# Fitting a minibinder to a helix and a strand

A lone histidine stands on a helix at this site, with a β-strand alongside and aspartates near the helix's start. The target is a putative enzyme from Rhodobacterales related to lactoylglutathione lyase, possibly shown here as a single domain. The binder has 91 residues. All structures and binding outcomes below are computed, not measured.

Target: MTPYFTVPDADGFITFLHALFGAELIKDTRYDNGTIQHARLRIGTSVLMLNQATRDYPANISQIHIQVSDAAAAYAKALELGAISLMSPNLRPHGEHMAGITDPFGNIWWLASRA

Starting binder: NSNYFKIDKEVLEKIKKEAEKIAKEKGIEFTSLSAEKSRLVYRFKSKKDAEEVEKILKKVIKKHGLKVAFAGIIKVEEPKNFYNLGVLIRR

Predicted structure:
């Protein structure tokens, strides 16, 4: 199962995911005008796909749960990058730290780490 | 997300031209992939050259009274042997 994002600014989203999660580009396919037609990213062992939103295929909102090494640190970094807090870091009953953010492109990220 | 990426088109173009002039004077080869809204994206064969242009862009952006929202040098597997520099500008 591979998440597929349609976003208002594909190049901006790729840059954000790199800055926050160290995303790298597996594939970067562009139209002649430089617009992202299809991109594939790797974050850790996970793959994500994305394209640039158009009038015929508008952007949508995705929610992603991601395991990170330090949920509070990832949350703080996300805010520095322009994300908006959805849920401040807190210890869950099952021993996980968890936080939530809305990224600058409208997607929701649930950041989790082992306590 | 209130106007976070709202940058005057003419200001973006000025930043692009100024940074590219400096990069060319240093003998750096690059391809401009995107210069729209609040973003500049460049492609390089050398990570070192991408790092130098990132430094140039940060200085030029600051000169125009703007801030870097986020930036990164992103390795690209396909097409092979490239690095993309993405820079997002904010007020």
């Amino acid at each position: 199962m591979t998440p597929y994002f349609t976003v208002p600014d594909a190049d901006g989203f790729i840059t954000f995911l790199h800055a926050l999660f160290g995303a790298e580009l597996i594939k970067d396919t562009r139209y002649d005008n430089g617009t992202i037609q299809h991109a594939r990213l790797r974050i850790g062992t996970s793959v994500l796909m994305l394209n640039q939103a158009t009038r015929d295929y508008p952007a949508n909102i995705s929610q992603i749960h991601i395991q990170v090494s330090d949920a509070a640190a990832a949350y703080a970094k996300a805010l520095e990058l322009g994300a908006i807090s959805l849920m401040s870091p807190n210890l869950r009953p099952h021993g996980e730290h968890m936080a939530g953010i809305t990224d600058p492109f409208g997607n929701i990220w649930w950041l989790a780490s082992r306590a | 997300n209130s106007n976070y990426f709202k940058i005057d088109k003419e200001v973006l173009e000025k930043i692009k031209k100024e940074a590219e002039k400096i990069a060319k004077e240093k003998g750096i080869e690059f391809t401009s992939l995107s210069a729209e809204k609040s973003r500049l994206v460049y492609r390089f064969k050398s990570k070192k050259d991408a790092e130098e242009v990132e430094k140039i862009l940060k200085k030029v952006i600051k000169k125009h009274g703007l801030k870097v929202a986020f930036a990164g040098i992103i390795k690209v597997e396909e097409p092979k042997n490239f690095y993309n520099l993405g820079v997002l500008i904010r007020r």

Each candidate is made from, and compared with, the current lead, initially the starting binder. Changes are always in the binder, and the residues they touch are the target's.

## 1. Positions 43 and 69

R43, on binder strand 2, forms a salt bridge with target D28 near the like-charged R30, while A69 grazes E80 and L81. It is R43->K + A69->Q that is evaluated, and the result is a looser predicted binder than the current lead.

Q69 hydrogen-bonds to the backbone of L81, but K43 finds no steady partner. Lysine keeps the charge yet lacks arginine's broad guanidinium group, and the lost bridge may outweigh the new bond.

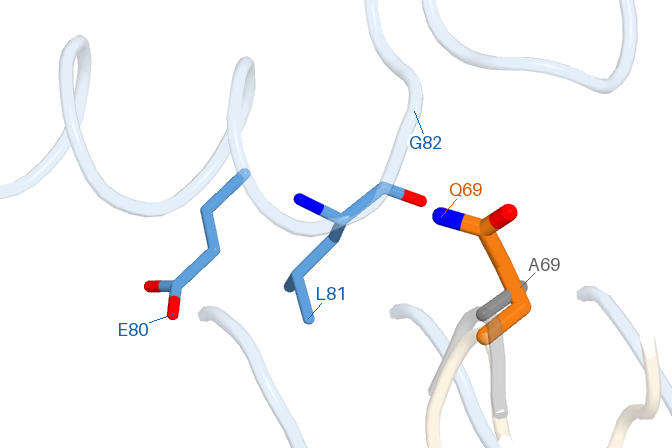
A69->Q beside target E80, L81 and G82, with the old side chain gray, the new one orange and target residues blue. These views use one predicted model apiece and draw its polar contacts as dashes; only those that persist from model to model count as bonds in the text.

## 2. Positions 1 and 39

The candidate is N1->V + R39->E. N1 has no steady contact; R39, on strand 2, lies against target D9 and D11 and pairs its charge with D9. Here is how it fares: predicted binding is about the same, so the lead stays.

V1 reaches P104. E39 sits near both like-charged aspartates but hydrogen-bonds to the backbone of G12. Either the salt bridge matters little or the new contacts offset its loss.

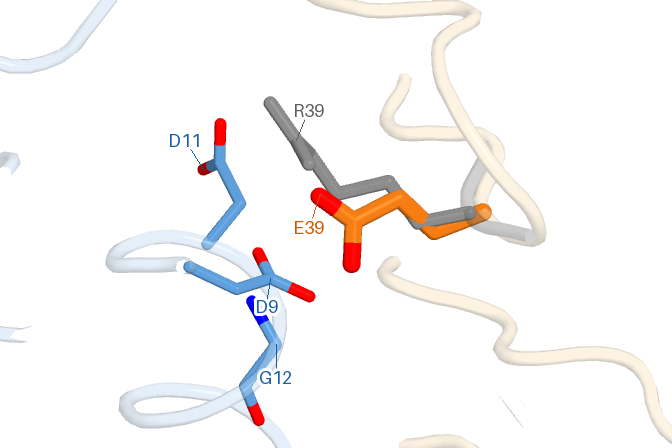
R39->E with target D9, D11 and G12.

## 3. Positions 33, 37 and 74

In L33->A + K37->R + I74->F, the original L33 rests on target R30, K37 skims P8, and I74, on strand 3, nestles among I14, H18, E24 and L25. Seemingly, predicted affinity is far lower.

No reliable pose emerges, so contacts cannot explain the result. A rigid ring may be too bulky at 74, but the other changes could contribute.

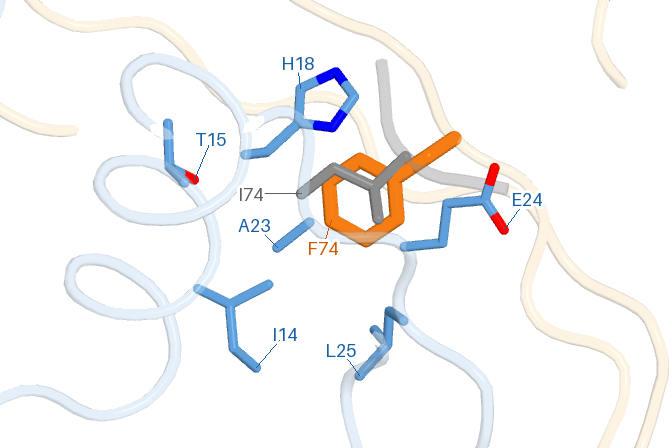
I74->F with target I14, H18, E24 and L25.

## 4. Positions 5, 77 and 88

Next is F5->M + E77->S + L88->P. Loop residue F5 touches target P104 and F105, E77 pairs backbones with L25 and forms a salt bridge with target R42, and L88 covers G12 and T15. The predicted effect on binding is detrimental.

S77 keeps the backbone pairing but loses the bridge, while M5 and P88 make no steady contact. Proline, lacking an amide hydrogen, may also disturb strand 4.

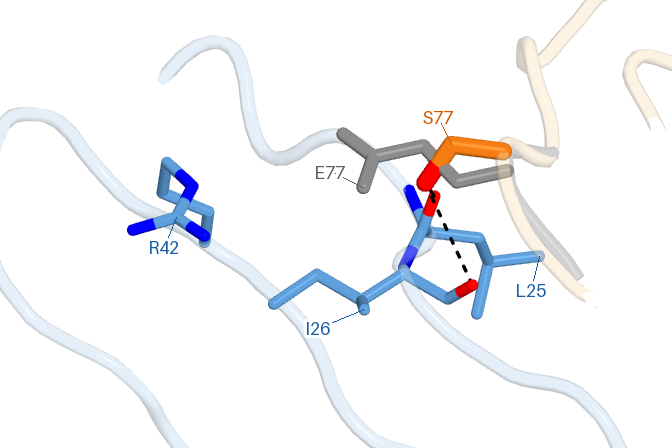
E77->S with target L25, I26 and R42.

## 5. Positions 33, 39 and 74

L33 meets target R30, R39 meets D9 and D11, and I74 lies between helix and strand. It is L33->F + R39->K + I74->F that is tested, and the modelled binder is far looser.

Again the placement is too uncertain to read. F74 is common to both unplaced candidates, which makes crowding plausible, although both also replace L33.

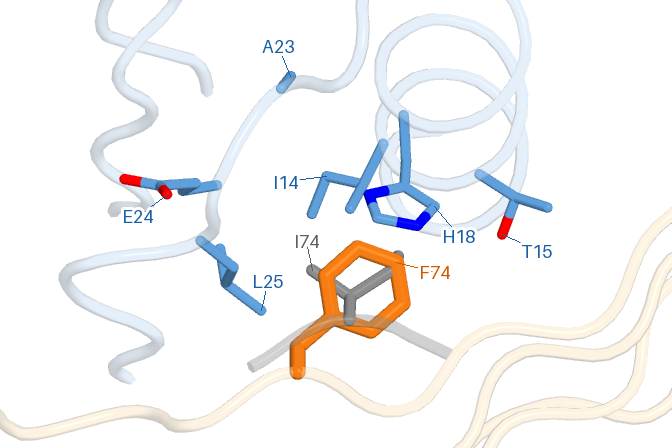
I74->F amid target I14, T15, H18 and L25.

## 6. Positions 39, 69 and 75

R39->I + A69->R + K75->G replaces the partner of target D9, an alanine near E80, and a lysine whose backbone bonds to L25. This candidate is expected to bind far worse.

The binder shifts position. I39 meets G12 and T15, and R69 bonds to the backbone of E80, but G75 only brushes L25 and binder R43 loses D28. Flexible glycine may loosen the strand pairing, and the new contacts apparently cannot compensate.

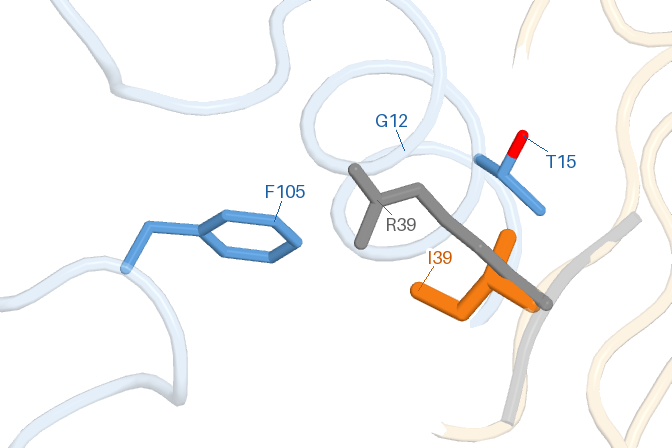
R39->I with target G12, T15 and F105, the old binder overlaid on the new pose.

## 7. Positions 70, 73 and 86

The changes are F70->R + I73->L + G86->S. F70, on strand 3, contacts target T15, F16, L81 and F105; I73 and G86 only graze H18 and T15, respectively. Computed affinity appears far lower.

R70 still reaches T15 and L81, bonding to the latter's backbone, but leaves both phenylalanines. L73 and S86 remain marginal. A charged group probably suits this largely nonpolar patch poorly.

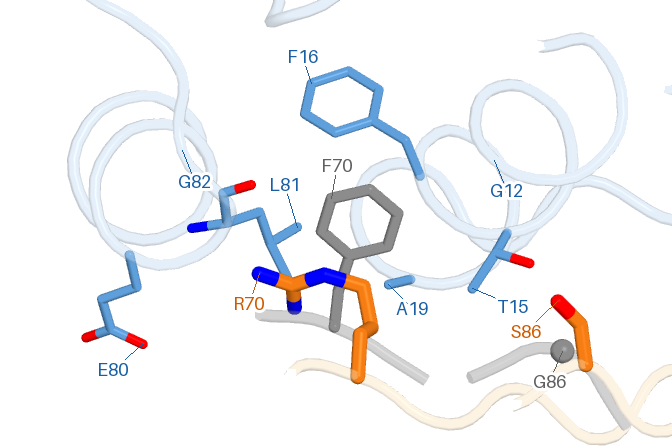
F70->R and G86->S with target G12, T15, F16 and L81.

## 8. Positions 4 and 5

Y4->E + F5->Y alters a loop in which Y4 skims target L81 and F5 rests on P104 and F105. The effect on modelled binding is unfavorable.

E4 has no steady contact, and Y5 merely brushes L81 and G82. Methionine also lost contact at 5, suggesting that phenylalanine fits best, though the acid at 4 could displace the loop.

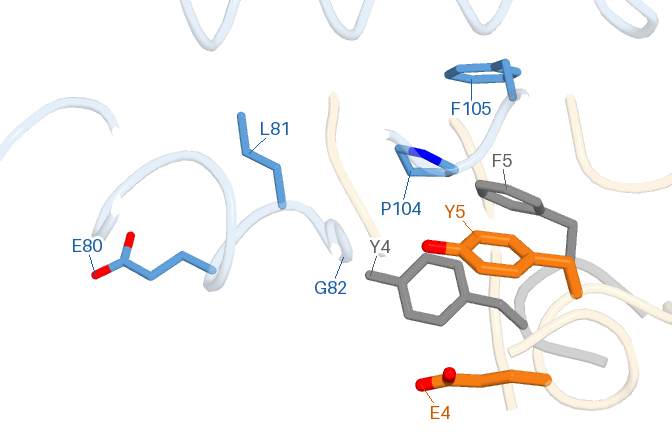
F5->Y and Y4->E with target L81, G82, P104 and F105.

## 9. Positions 37 and 39

K37 is at the fringe of target P8, and R39 forms its salt bridge with D9. It is K37->Q + R39->S that is evaluated, and the binder is predicted to be tighter. It becomes the current lead.

Q37 hydrogen-bonds to the backbone of P8, S39 bonds to D9, and binder S34 settles against D11, although K75 loses its backbone bond to L25. Shorter neutral groups may let this edge approach more closely. Neither change can be credited alone.

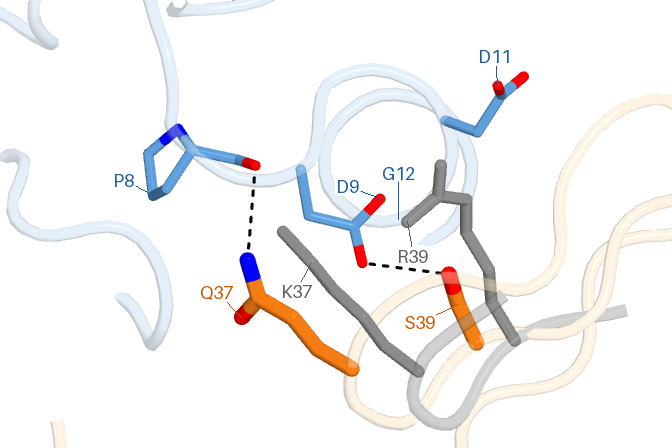
R39->S and K37->Q with target P8, D9, D11 and G12.

## 10. Positions 8 and 74

In D8->E + I74->M, binder D8 has no steady contact, while I74 now touches target I14, H18 and L25. The candidate is expected to bind about as well as the lead, which stays.

E8 also makes no contact, and M74 keeps the same neighbors. A flexible nonpolar chain seems able to fill the same space.

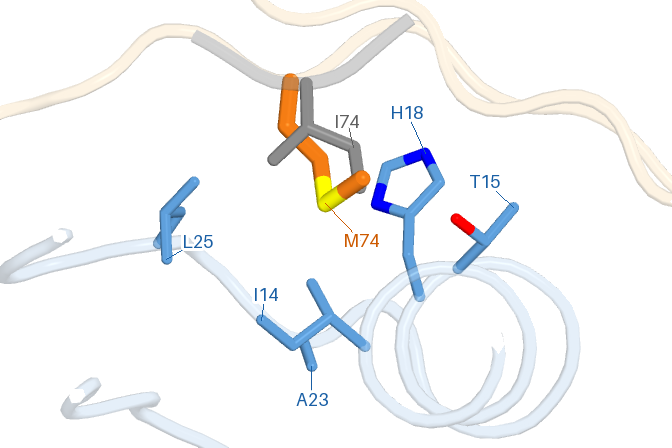
I74->M with target I14, H18 and L25.

## 11. Positions 36, 41 and 74

The candidate is E36->N + V41->A + I74->L. E36, on strand 1, grazes target D9, V41 touches D11, and I74 contacts I14, H18 and L25. Seemingly, predicted affinity is higher, and all three changes enter the current lead.

N36 hydrogen-bonds to D9, A41 retains D11, and L74 holds H18 and L25. Binder F70 moves from F16 toward H18 and A19, and F5 from P104 toward L81. Replacing an acid beside an aspartate with a hydrogen-bond donor plausibly helps, as may the repacking.

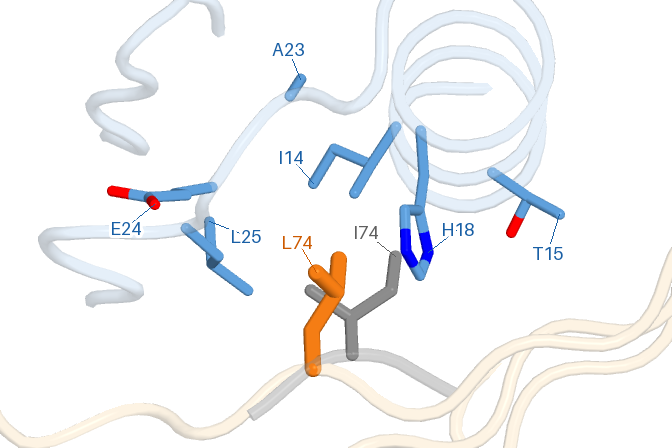
I74->L with target I14, H18 and L25.

## 12. Positions 33, 43 and 70

L33->Y + R43->Y + F70->S replaces the leucine on target R30, the arginine paired with D28, and the ring over T15, H18 and A19. The predicted effect is strongly detrimental.

Y33 touches R30 and G34, and Y43 hydrogen-bonds to D28 and R30. However, S70 barely reaches the helix, and binder N36 loses its bond to D9. As with arginine at 70, lost nonpolar coverage is a likely cost, here alongside a lost salt bridge.

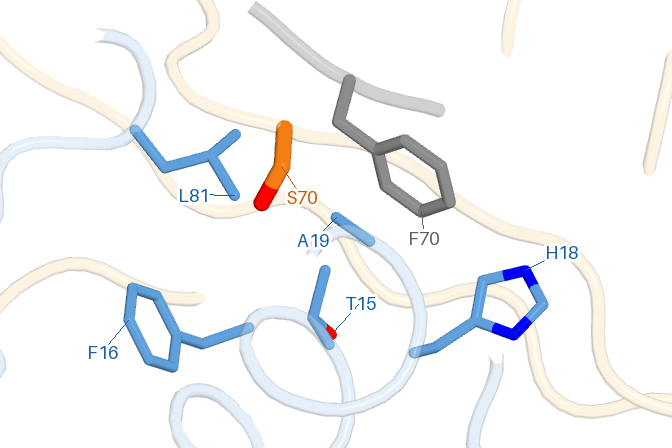
F70->S with target T15, H18, A19 and L81.

## 13. Positions 74, 84 and 87

L74 lies against target H18 and L25; on strand 4, N84 hydrogen-bonds to D28 and V87 skims T15. It is L74->A + N84->M + V87->I that is tested, and the predicted binder is far looser.

A74 scarcely reaches L25, M84 meets I14 instead of D28, and I87 stays peripheral. Binder R43 also loses its salt bridge. Alanine probably leaves a gap, while D28 loses polar partners.

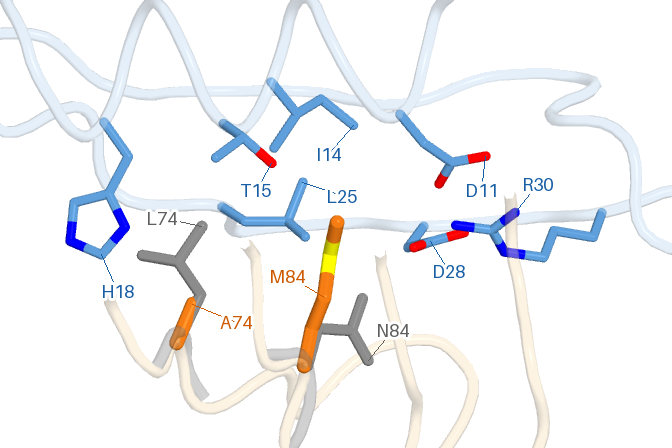
N84->M and L74->A with target I14, H18, L25 and D28.

## 14. Positions 36 and 78

In N36->E + E78->L, the outgoing N36 bonds to target D9, and loop residue E78 lies against K27 with a backbone bond to D28. This candidate is computed to bind far worse.

E36 barely meets D9, and binder S34 leaves D11. L78 keeps its predecessor's contacts and adds a backbone bond to I26. This fits a preference for asparagine at 36, though removing an acid near K27 may also matter.

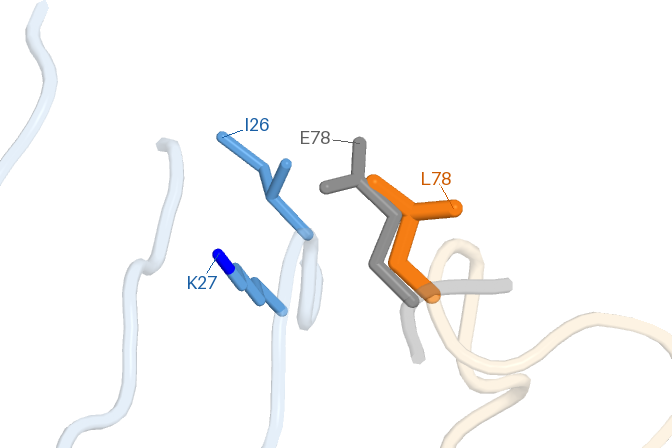
E78->L with target I26 and K27.

## 15. Positions 17, 74 and 88

The changes are K17->E + L74->M + L88->V. K17, on binder helix 1, has no steady contact; L74 touches target H18 and L25, and L88 touches T15. Predicted affinity appears about the same, and the lead is kept.

E17 makes no contact, M74 trades L25 for I14, and V88 trades T15 for G12. Positions 74 and 88 seem to tolerate modest nonpolar exchanges.

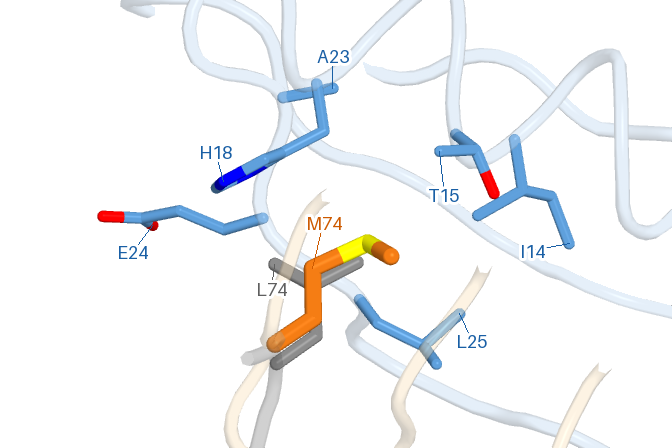
L74->M with target I14, H18 and L25.

## 16. Positions 5, 76 and 84

F5->Y + V76->G + N84->H replaces a ring now resting on target E80, L81 and G82, a valine on L25, and the asparagine bonded to D28. The effect on predicted binding is unfavorable.

Y5 and G76 make only glancing contacts. H84 bonds to D11 and touches L25, giving up its bond to D28. Thinner packing at 5 and 76 and the redirected bond may all contribute.

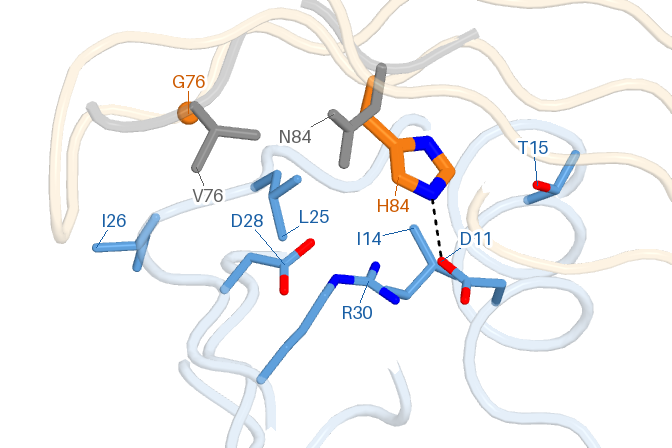
N84->H and V76->G with target D11, L25, I26 and D28.

## The resulting design

The best design is candidate 11, carrying E36->N + K37->Q + R39->S + V41->A + I74->L. It is predicted to bind far better than the starting binder, with a confidently modelled interface.

Final binder: NSNYFKIDKEVLEKIKKEAEKIAKEKGIEFTSLSANQSSLAYRFKSKKDAEEVEKILKKVIKKHGLKVAFAGILKVEEPKNFYNLGVLIRR

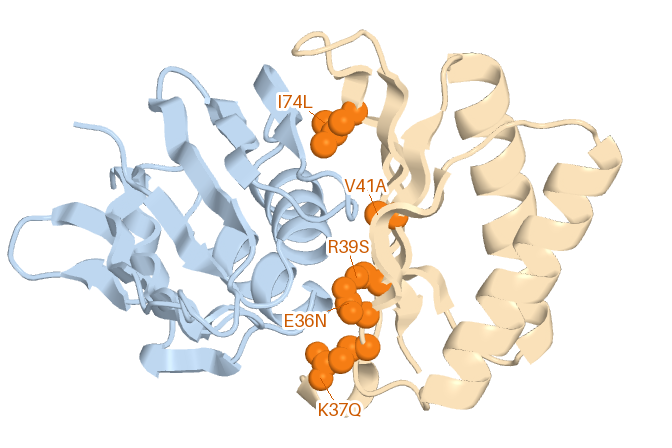
The final complex, with the target pale blue, the binder pale orange and side chains that differ from the start as orange spheres.

## What this target wants from a binder

The predictions favor nonpolar coverage of the target's helix and neighboring strand. Binder F70 covers T15, H18 and A19, while position 74 suits a medium aliphatic chain, whether leucine, isoleucine or methionine. V76 rests on L25, L88 on T15, L33 on R30, and F5 beside L81.

Near target D9 and D11, the models favor compact, neutral binder residues: S34, N36 and A41 make the final contacts, with Q37 and S39 nearby. Target D28 is best served by a salt bridge from R43, a hydrogen bond from N84 and backbone pairing with E78.

The predictions argue against phenylalanine or alanine at 74, polar residues at 70, glycine at 75 or 76, proline at 88, a return to glutamate at 36, and replacing F5, R43 or N84. Because every candidate combines changes, each of these preferences remains an inference.